The target is an SsgA family sporulation/cell division regulator from Amycolatopsis.

Target sequence: MTTIEFTVHVLVETGQAAVNGRYDAAEPYAISFGFPGADWAISRDMLAEALRDGQAGIGDVRVTARGDLITVGLSSPDGCGWVVFRRDDLAELVSRTFDTVRPGTEGDALDWSAAAEVFPGVSFR

Starting nanobody (VHH), numbered sequentially rather than by an antibody scheme: EVQLLESGGGLVQAGDSLRLSCAASGRTSSIAYMGWFRQAPGKEREFVAAINWNNGRTYYADSVKGRFTISRDNAKNTVYLQMNSLKPEDTAIYYCAAFDRLDTLRGLRGIQFDYWGQGTQVTVSS

Every structure and outcome below reflects a computed view of the interface, not a laboratory measurement.

## Mutant 1: Y33->F/L105->V

The binder's Y33, in CDR1, rests against target Y29 and W112 and hydrogen-bonds to Y29 and the backbone of target G107. L105, in CDR3, touches target A30. When Y33->F/L105->V is introduced, the predicted complex is about as tight as before, so the starting design remains the running best.

F33 stays against the same target residues without hydrogen bonding, and V105 still reaches A30. The tyrosine hydroxyl therefore seems to add little, perhaps because its bonds only replace those it would make with water.

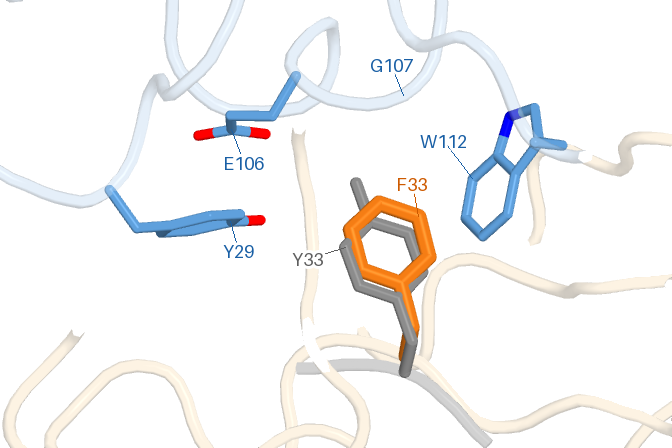
Y33->F near target Y29, G107 and W112, with the old side chain in gray, the new one in orange and target residues in blue. Dashes in these pictures mark polar contacts in a single prediction; the text goes by what most predictions agree on, which may be fewer bonds.

## Mutant 2: N52->Q/G107->D

N52, in CDR2, grazes target G104, while the binder's G107, in CDR3, has no steady partner. The modelled interaction of this mutant keeps roughly the strength of the running best, and neither mutation is kept.

The longer Q52 leans on G104 and hydrogen-bonds to target E106, while D107 finds no partner. Losses elsewhere may offset the gain: binder R27 leaves target I58, and binder R109 loses its backbone hydrogen bond to target E27.

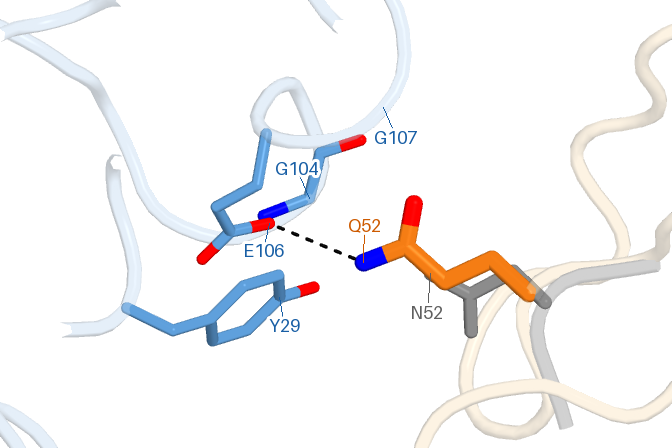
N52->Q beside target Y29, G104, E106 and G107.

## Mutant 3: A50->L/Y59->F

A50 and Y59, in CDR2, both touch target W112. Y59 also lies against target G107 and hydrogen-bonds to D108. According to the prediction, this mutant binds far worse than the running best, and it is discarded.

The binder cannot be placed reliably, so there are no new contacts to interpret. Leucine may crowd W112, or the missing hydroxyl may matter at D108.

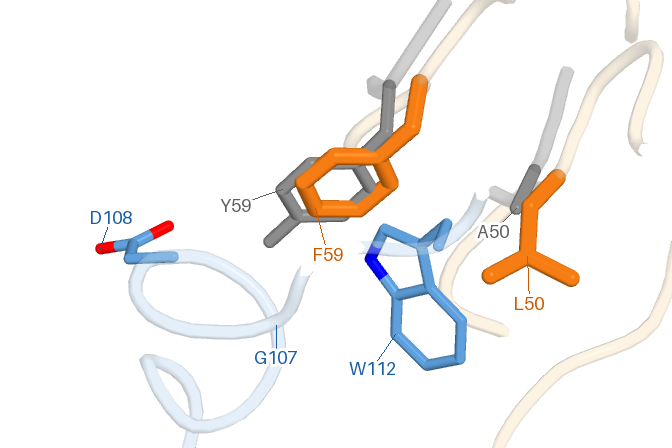
A50->L/Y59->F with target G107, D108 and W112.

## Mutant 4: Y33->L/L108->S

This mutant removes the binder's Y33 ring from beside target Y29 and W112 and replaces L108, a CDR3 residue that only brushes target E27. Predicted binding after Y33->L/L108->S is better than that of the running best, and both mutations are carried forward.

L33 keeps nonpolar contact with Y29 and W112, and the neighboring A32 now meets Y29. S108 remains marginal at E27. A smaller hydrophobic side chain may let CDR1 settle closer, though replacing a little-used leucine with a polar serine could also contribute.

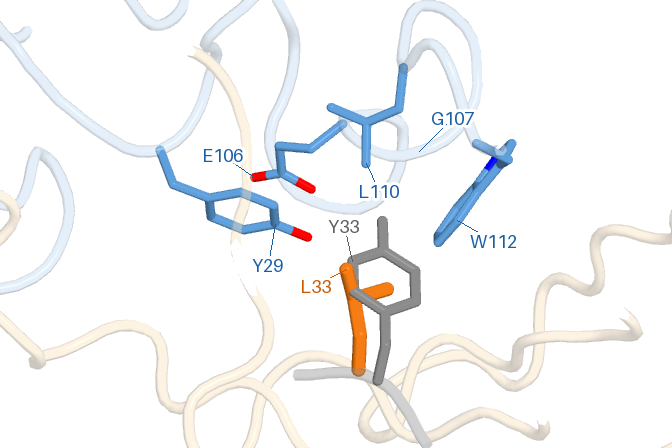
Y33->L among target Y29, G107, L110 and W112.

## Mutant 5: F99->L/G110->K

In CDR3, F99 touches target Y29, and the G110 backbone hydrogen-bonds to target E27. For F99->L/G110->K, the computed verdict is essentially no change from the running best, which stays.

L99 still meets Y29, and K110 keeps the backbone bond while leaning on E27. The pose shifts, adding a salt bridge from binder R101 to target D45 but separating binder L33 from target W112. Such gains and losses may cancel.

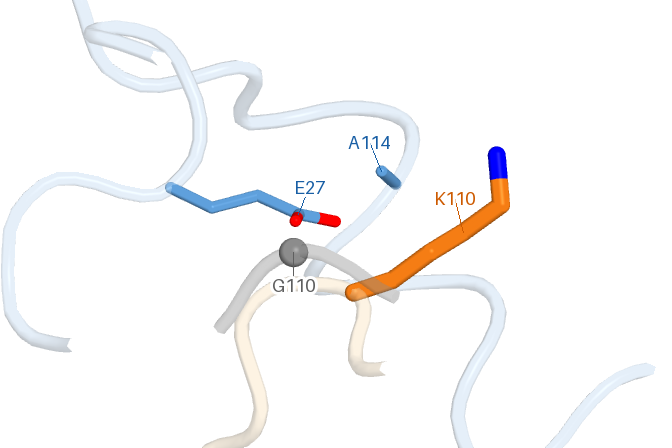
G110->K next to target E27 and A114.

## Mutant 6: D103->R/T104->S

Also in CDR3, D103 skims target S43 and T104 sits against target V61. In silico, D103->R/T104->S should raise affinity for the target, and this mutant becomes the running best.

S104 fits against target I42 and V61 and hydrogen-bonds to the S43 backbone. Binder R101 gains a salt bridge to target D45, and binder R106 reaches target A38. Serine's smaller size may let the loop sit closer to the target strand. R103 still hardly touches S43, so any benefit from it may come from longer-range attraction to this acidic target.

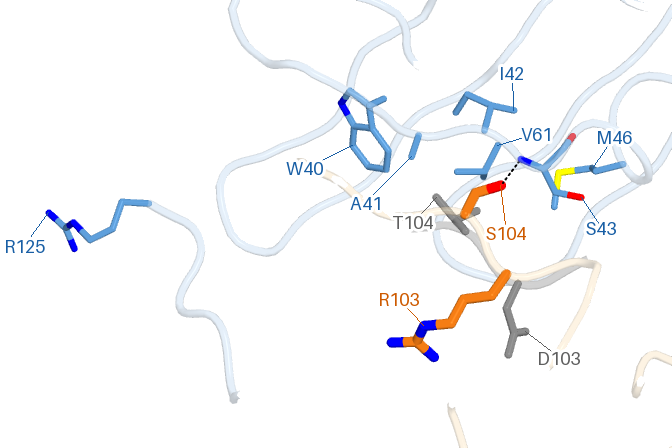
D103->R/T104->S with target I42, S43, M46 and V61.

## Mutant 7: L102->H/F113->Y

The binder's L102 lies on the target helix at D45 and M46, and its F113, late in CDR3, contacts target W112 and A115. When L102->H/F113->Y is introduced, the predicted complex is far weaker, so the running best stands.

H102 keeps its neighbors and adds a hydrogen bond to target E49, but Y113 loses steady contact and the pose shifts. A hydroxyl may be hard to accommodate in that nonpolar site, although the histidine could share the blame.

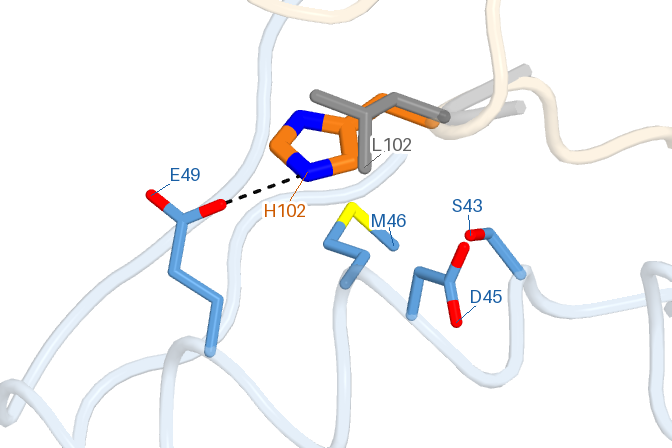
L102->H near target S43, D45, M46 and E49.

## Mutant 8: L33->N/G107->D

Binder L33 touches target Y29. In the running best, the binder's G107 now pairs backbone to backbone with target strand residues D39 and A41. The modelled interaction of this mutant loses much of its strength, and the mutations are dropped.

N33 hydrogen-bonds to Y29 and touches target W112. D107 loses the A41 bond and brings its negative charge close to D39. Repulsion and poorer strand pairing are plausible causes, and aspartate may have been tolerated in mutant 2 because this position was not yet engaged. A polar residue at 33 may add to the cost.

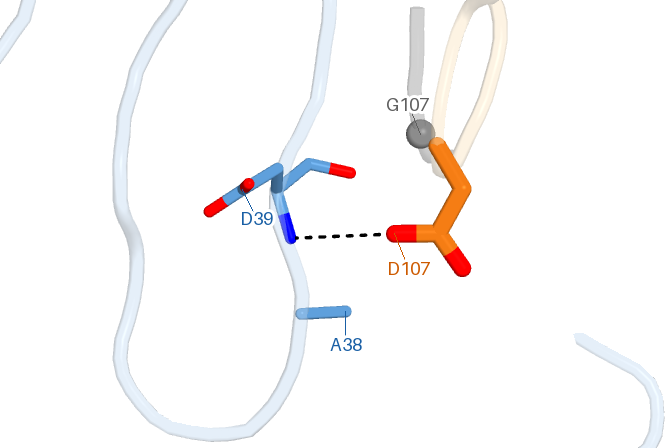
Binder G107->D beside target A38 and D39.

## Mutant 9: R57->G/Y59->R

In CDR2, R57 forms a salt bridge with target D108, while Y59 hydrogen-bonds to that aspartate and covers target G107 and W112. The prediction has this mutant binding far worse than the running best, which is retained.

G57 makes no lasting contact, R59 keeps only W112, and the binder shifts. Releasing D108 is the likely cost, and an arginine at 59 does not recreate the bridge.

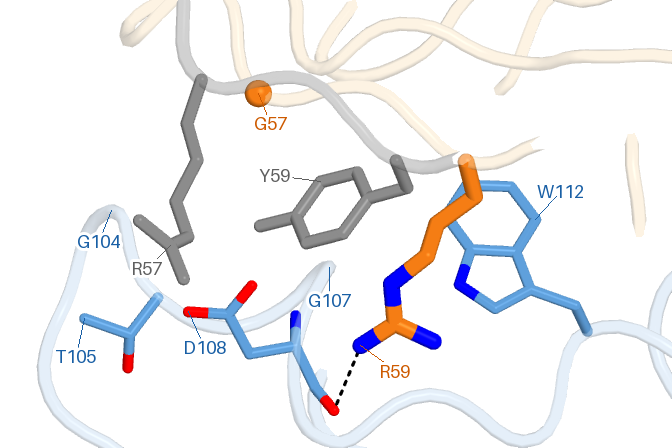
R57->G/Y59->R with target G107, D108 and W112.

## Mutant 10: N55->T/F99->W

N55, in CDR2, hydrogen-bonds to the backbone of target G104, and binder F99 rests on target Y29. Expected binding after N55->T/F99->W is worse than that of the running best, so neither is adopted.

T55 loses the hydrogen bond. W99 reaches target L110 as well as Y29, but framework E44 now lies near the like-charged target E117. The lost bond or that repulsion may outweigh the larger ring's extra contact.

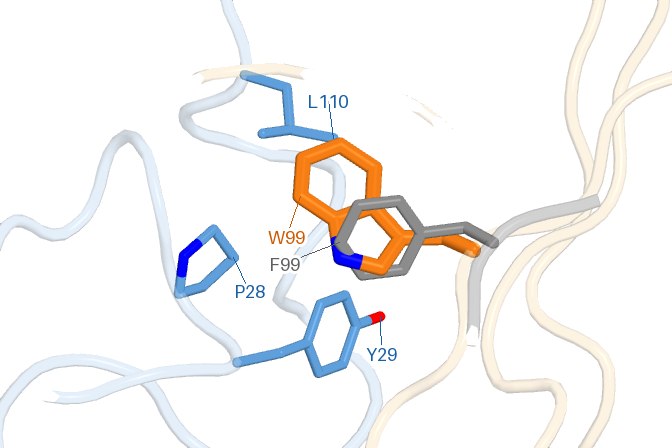
F99->W near target P28, Y29 and L110.

## Mutant 11: R27->V/N52->D

R27, in CDR1, makes only glancing contact with target I58, as binder N52 does with target G104 and E106. The computed result for R27->V/N52->D is no real change, and the running best carries on.

V27 has no steady partner, and D52 sits near the negative E106. Both positions appear peripheral enough to tolerate substitution, even with an unfavorable charge.

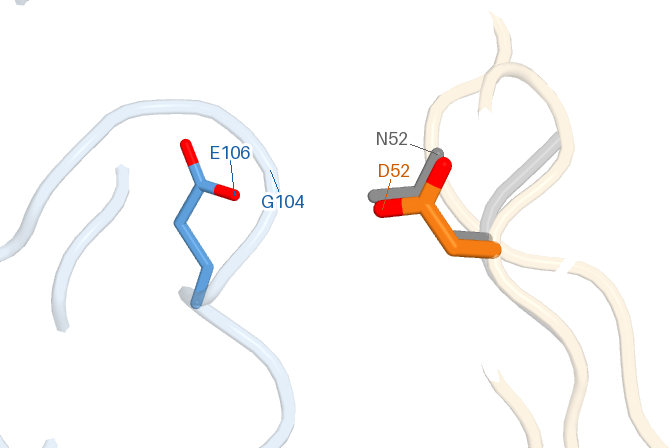
N52->D beside target G104 and E106.

## Mutant 12: I111->L/Q112->P

In CDR3, I111 nestles among target E27, L110, A114 and A115, and Q112 touches target F119. In silico, I111->L/Q112->P should lower affinity, so the pair is set aside.

L111 retains only E27 and A114, while P112 trades F119 for target Y29, L110 and A115. Binder R106 also loses its hydrogen bond to target S76 and its salt bridge to D78. Different branching and proline's rigid backbone may reshape the loop well beyond the mutated sites.

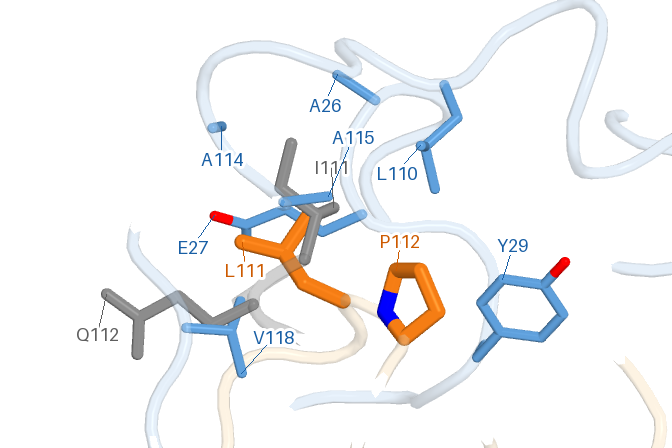
I111->L/Q112->P among target E27, Y29, L110, A114 and A115.

## Mutant 13: R103->L/F113->Y

Binder R103 scarcely meets target S43, whereas binder F113 sits against target W112 and A115. According to the prediction, this mutant binds far worse than the running best, and it is rejected.

L103 finds target I58, but Y113 again has no stable contact. The pose moves, breaking the bridge from binder R106 to target D78 and the backbone bond from binder G107 to target A41. F113->Y is shared with mutant 7, which makes it the leading suspect, though it is not tested alone.

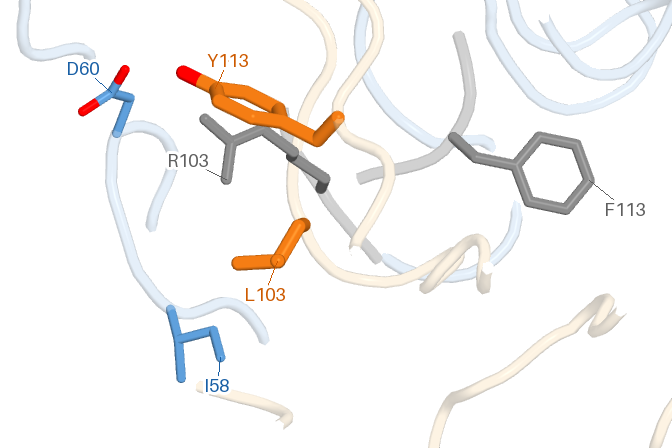
R103->L/F113->Y, with the old binder laid onto the new pose and target I58 and D60 drawn.

## Mutant 14: A32->M/R57->Q

A32, in CDR1, touches target Y29, and binder R57 pairs with target D108. Predicted binding after A32->M/R57->Q is worse than that of the running best, which is unchanged.

Neutral Q57 loses the salt bridge, echoing mutant 9. M32, despite its size, only grazes Y29 and target D45, and binder G107 loses its bond to target A41. Both the missing charge and the added bulk could contribute.

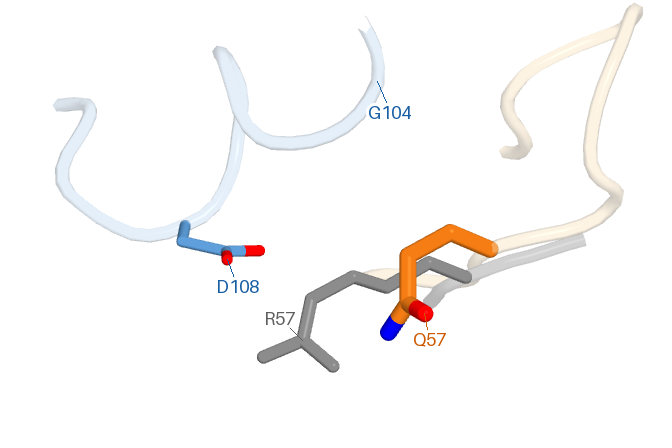
R57->Q near target G104 and D108.

## Mutant 15: S104->M/R109->I

Binder S104 touches target I42 and V61 and bonds to the S43 backbone, while R109, further along CDR3, lies on target A30. The computed verdict on S104->M/R109->I is a large regression, and the running best holds.

M104 contacts target W40 and V61 but gives up I42 and the hydrogen bond, and I109 merely brushes target E27. Binder L105 also loses its backbone pairing with target A41, suggesting that methionine pushes the loop away from the strand.

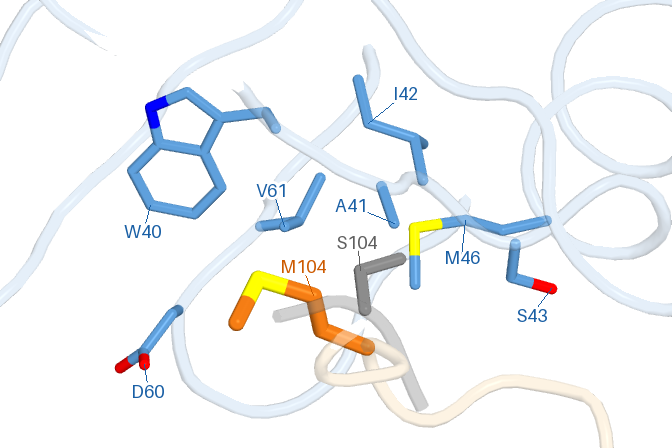
S104->M among target W40, A41, I42, S43 and V61.

## Mutant 16: R57->Y/Y59->T

The binder's R57 and Y59 hold target D108 through a salt bridge and a hydrogen bond, with Y59 also against target G107 and W112. When R57->Y/Y59->T is introduced, the modelled complex is far weaker, and the mutations are not kept.

Y57 only skims target G104 and D108, and the short T59 retains W112 alone. As in mutant 9, touching the tryptophan seems insufficient once the grip on D108 is gone.

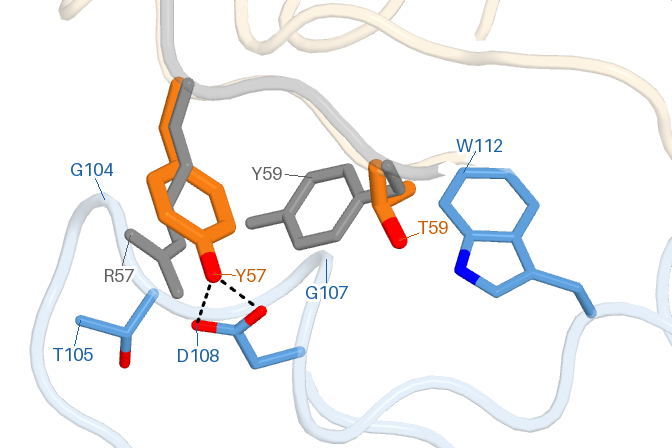
R57->Y/Y59->T with target G104, G107, D108 and W112.

## Mutant 17: L102->Y/L105->E

Binder L102 rests on target D45 and M46, and binder L105 pairs through its backbone with target A41. The predicted interaction of this mutant gains strength over the running best, and both mutations are kept.

Y102 preserves the helix contacts and extends to target E49, touching it and forming a hydrogen bond. E105 keeps the backbone pairing, which needs no particular side chain. Tyrosine's reach is a plausible source of the gain, though it is not isolated. H102 also bonded to E49 in mutant 7, where F113->Y may have masked any benefit.

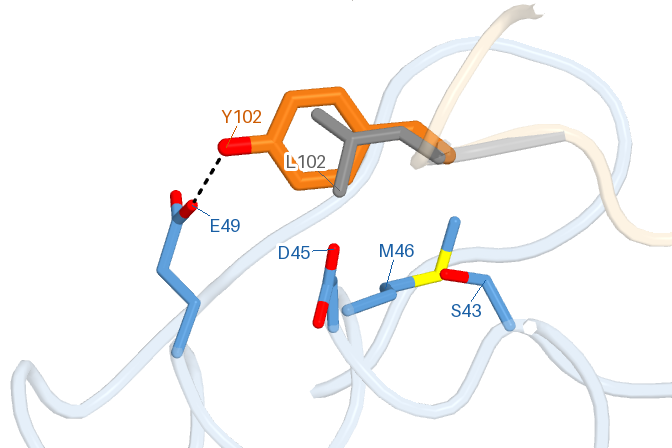
L102->Y near target S43, D45, M46 and E49.

## What the predictions favor

The overall best is mutant 17, which carries Y33->L/L102->Y/D103->R/T104->S/L105->E/L108->S. It is predicted to bind far better than the starting design, with a confidently modelled interface.

Final sequence: EVQLLESGGGLVQAGDSLRLSCAASGRTSSIALMGWFRQAPGKEREFVAAINWNNGRTYYADSVKGRFTISRDNAKNTVYLQMNSLKPEDTAIYYCAAFDRYRSERGSRGIQFDYWGQGTQVTVSS

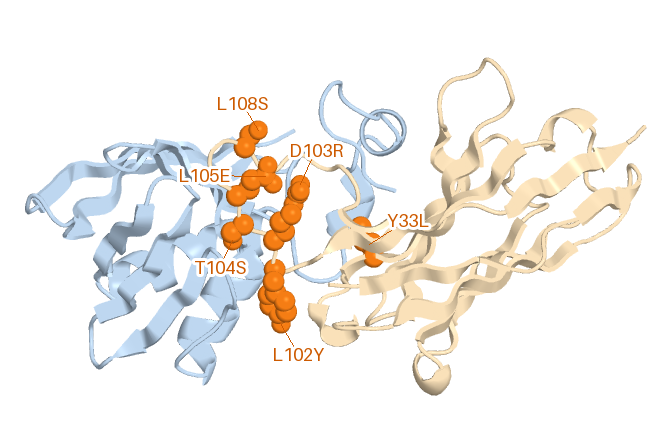
The whole final complex, with the target in pale blue, the binder in pale orange and side chains that differ from the start as orange spheres.

Because mutations come in pairs, the preferences at single positions are inferences. The predictions favor a CDR3 that lies closely along the target strand from D39 to S43, with a small polar serine at binder position 104, backbone pairing at 105 and glycine at 107. On either side, binder R101 and R106 meet target D45 and D78, and binder Y102 reaches target E49.

Around target Y29 and W112, the predictions favor nonpolar binder side chains: compact ones at 32, 33 and 50, and phenylalanine at 113, supported by F47 and F99, with I111 against nearby target L110 and A115. In CDR2, they favor keeping R57 and Y59 on target D108 and N55 on the backbone of target G104.

Binder positions 27 and 52 appear tolerant. The changes to avoid are those that release target D108, add a hydroxyl at binder position 113, add bulk at 32, 50 or 104, disturb the I111 and Q112 pair, or place an acid at 107 once it faces target D39.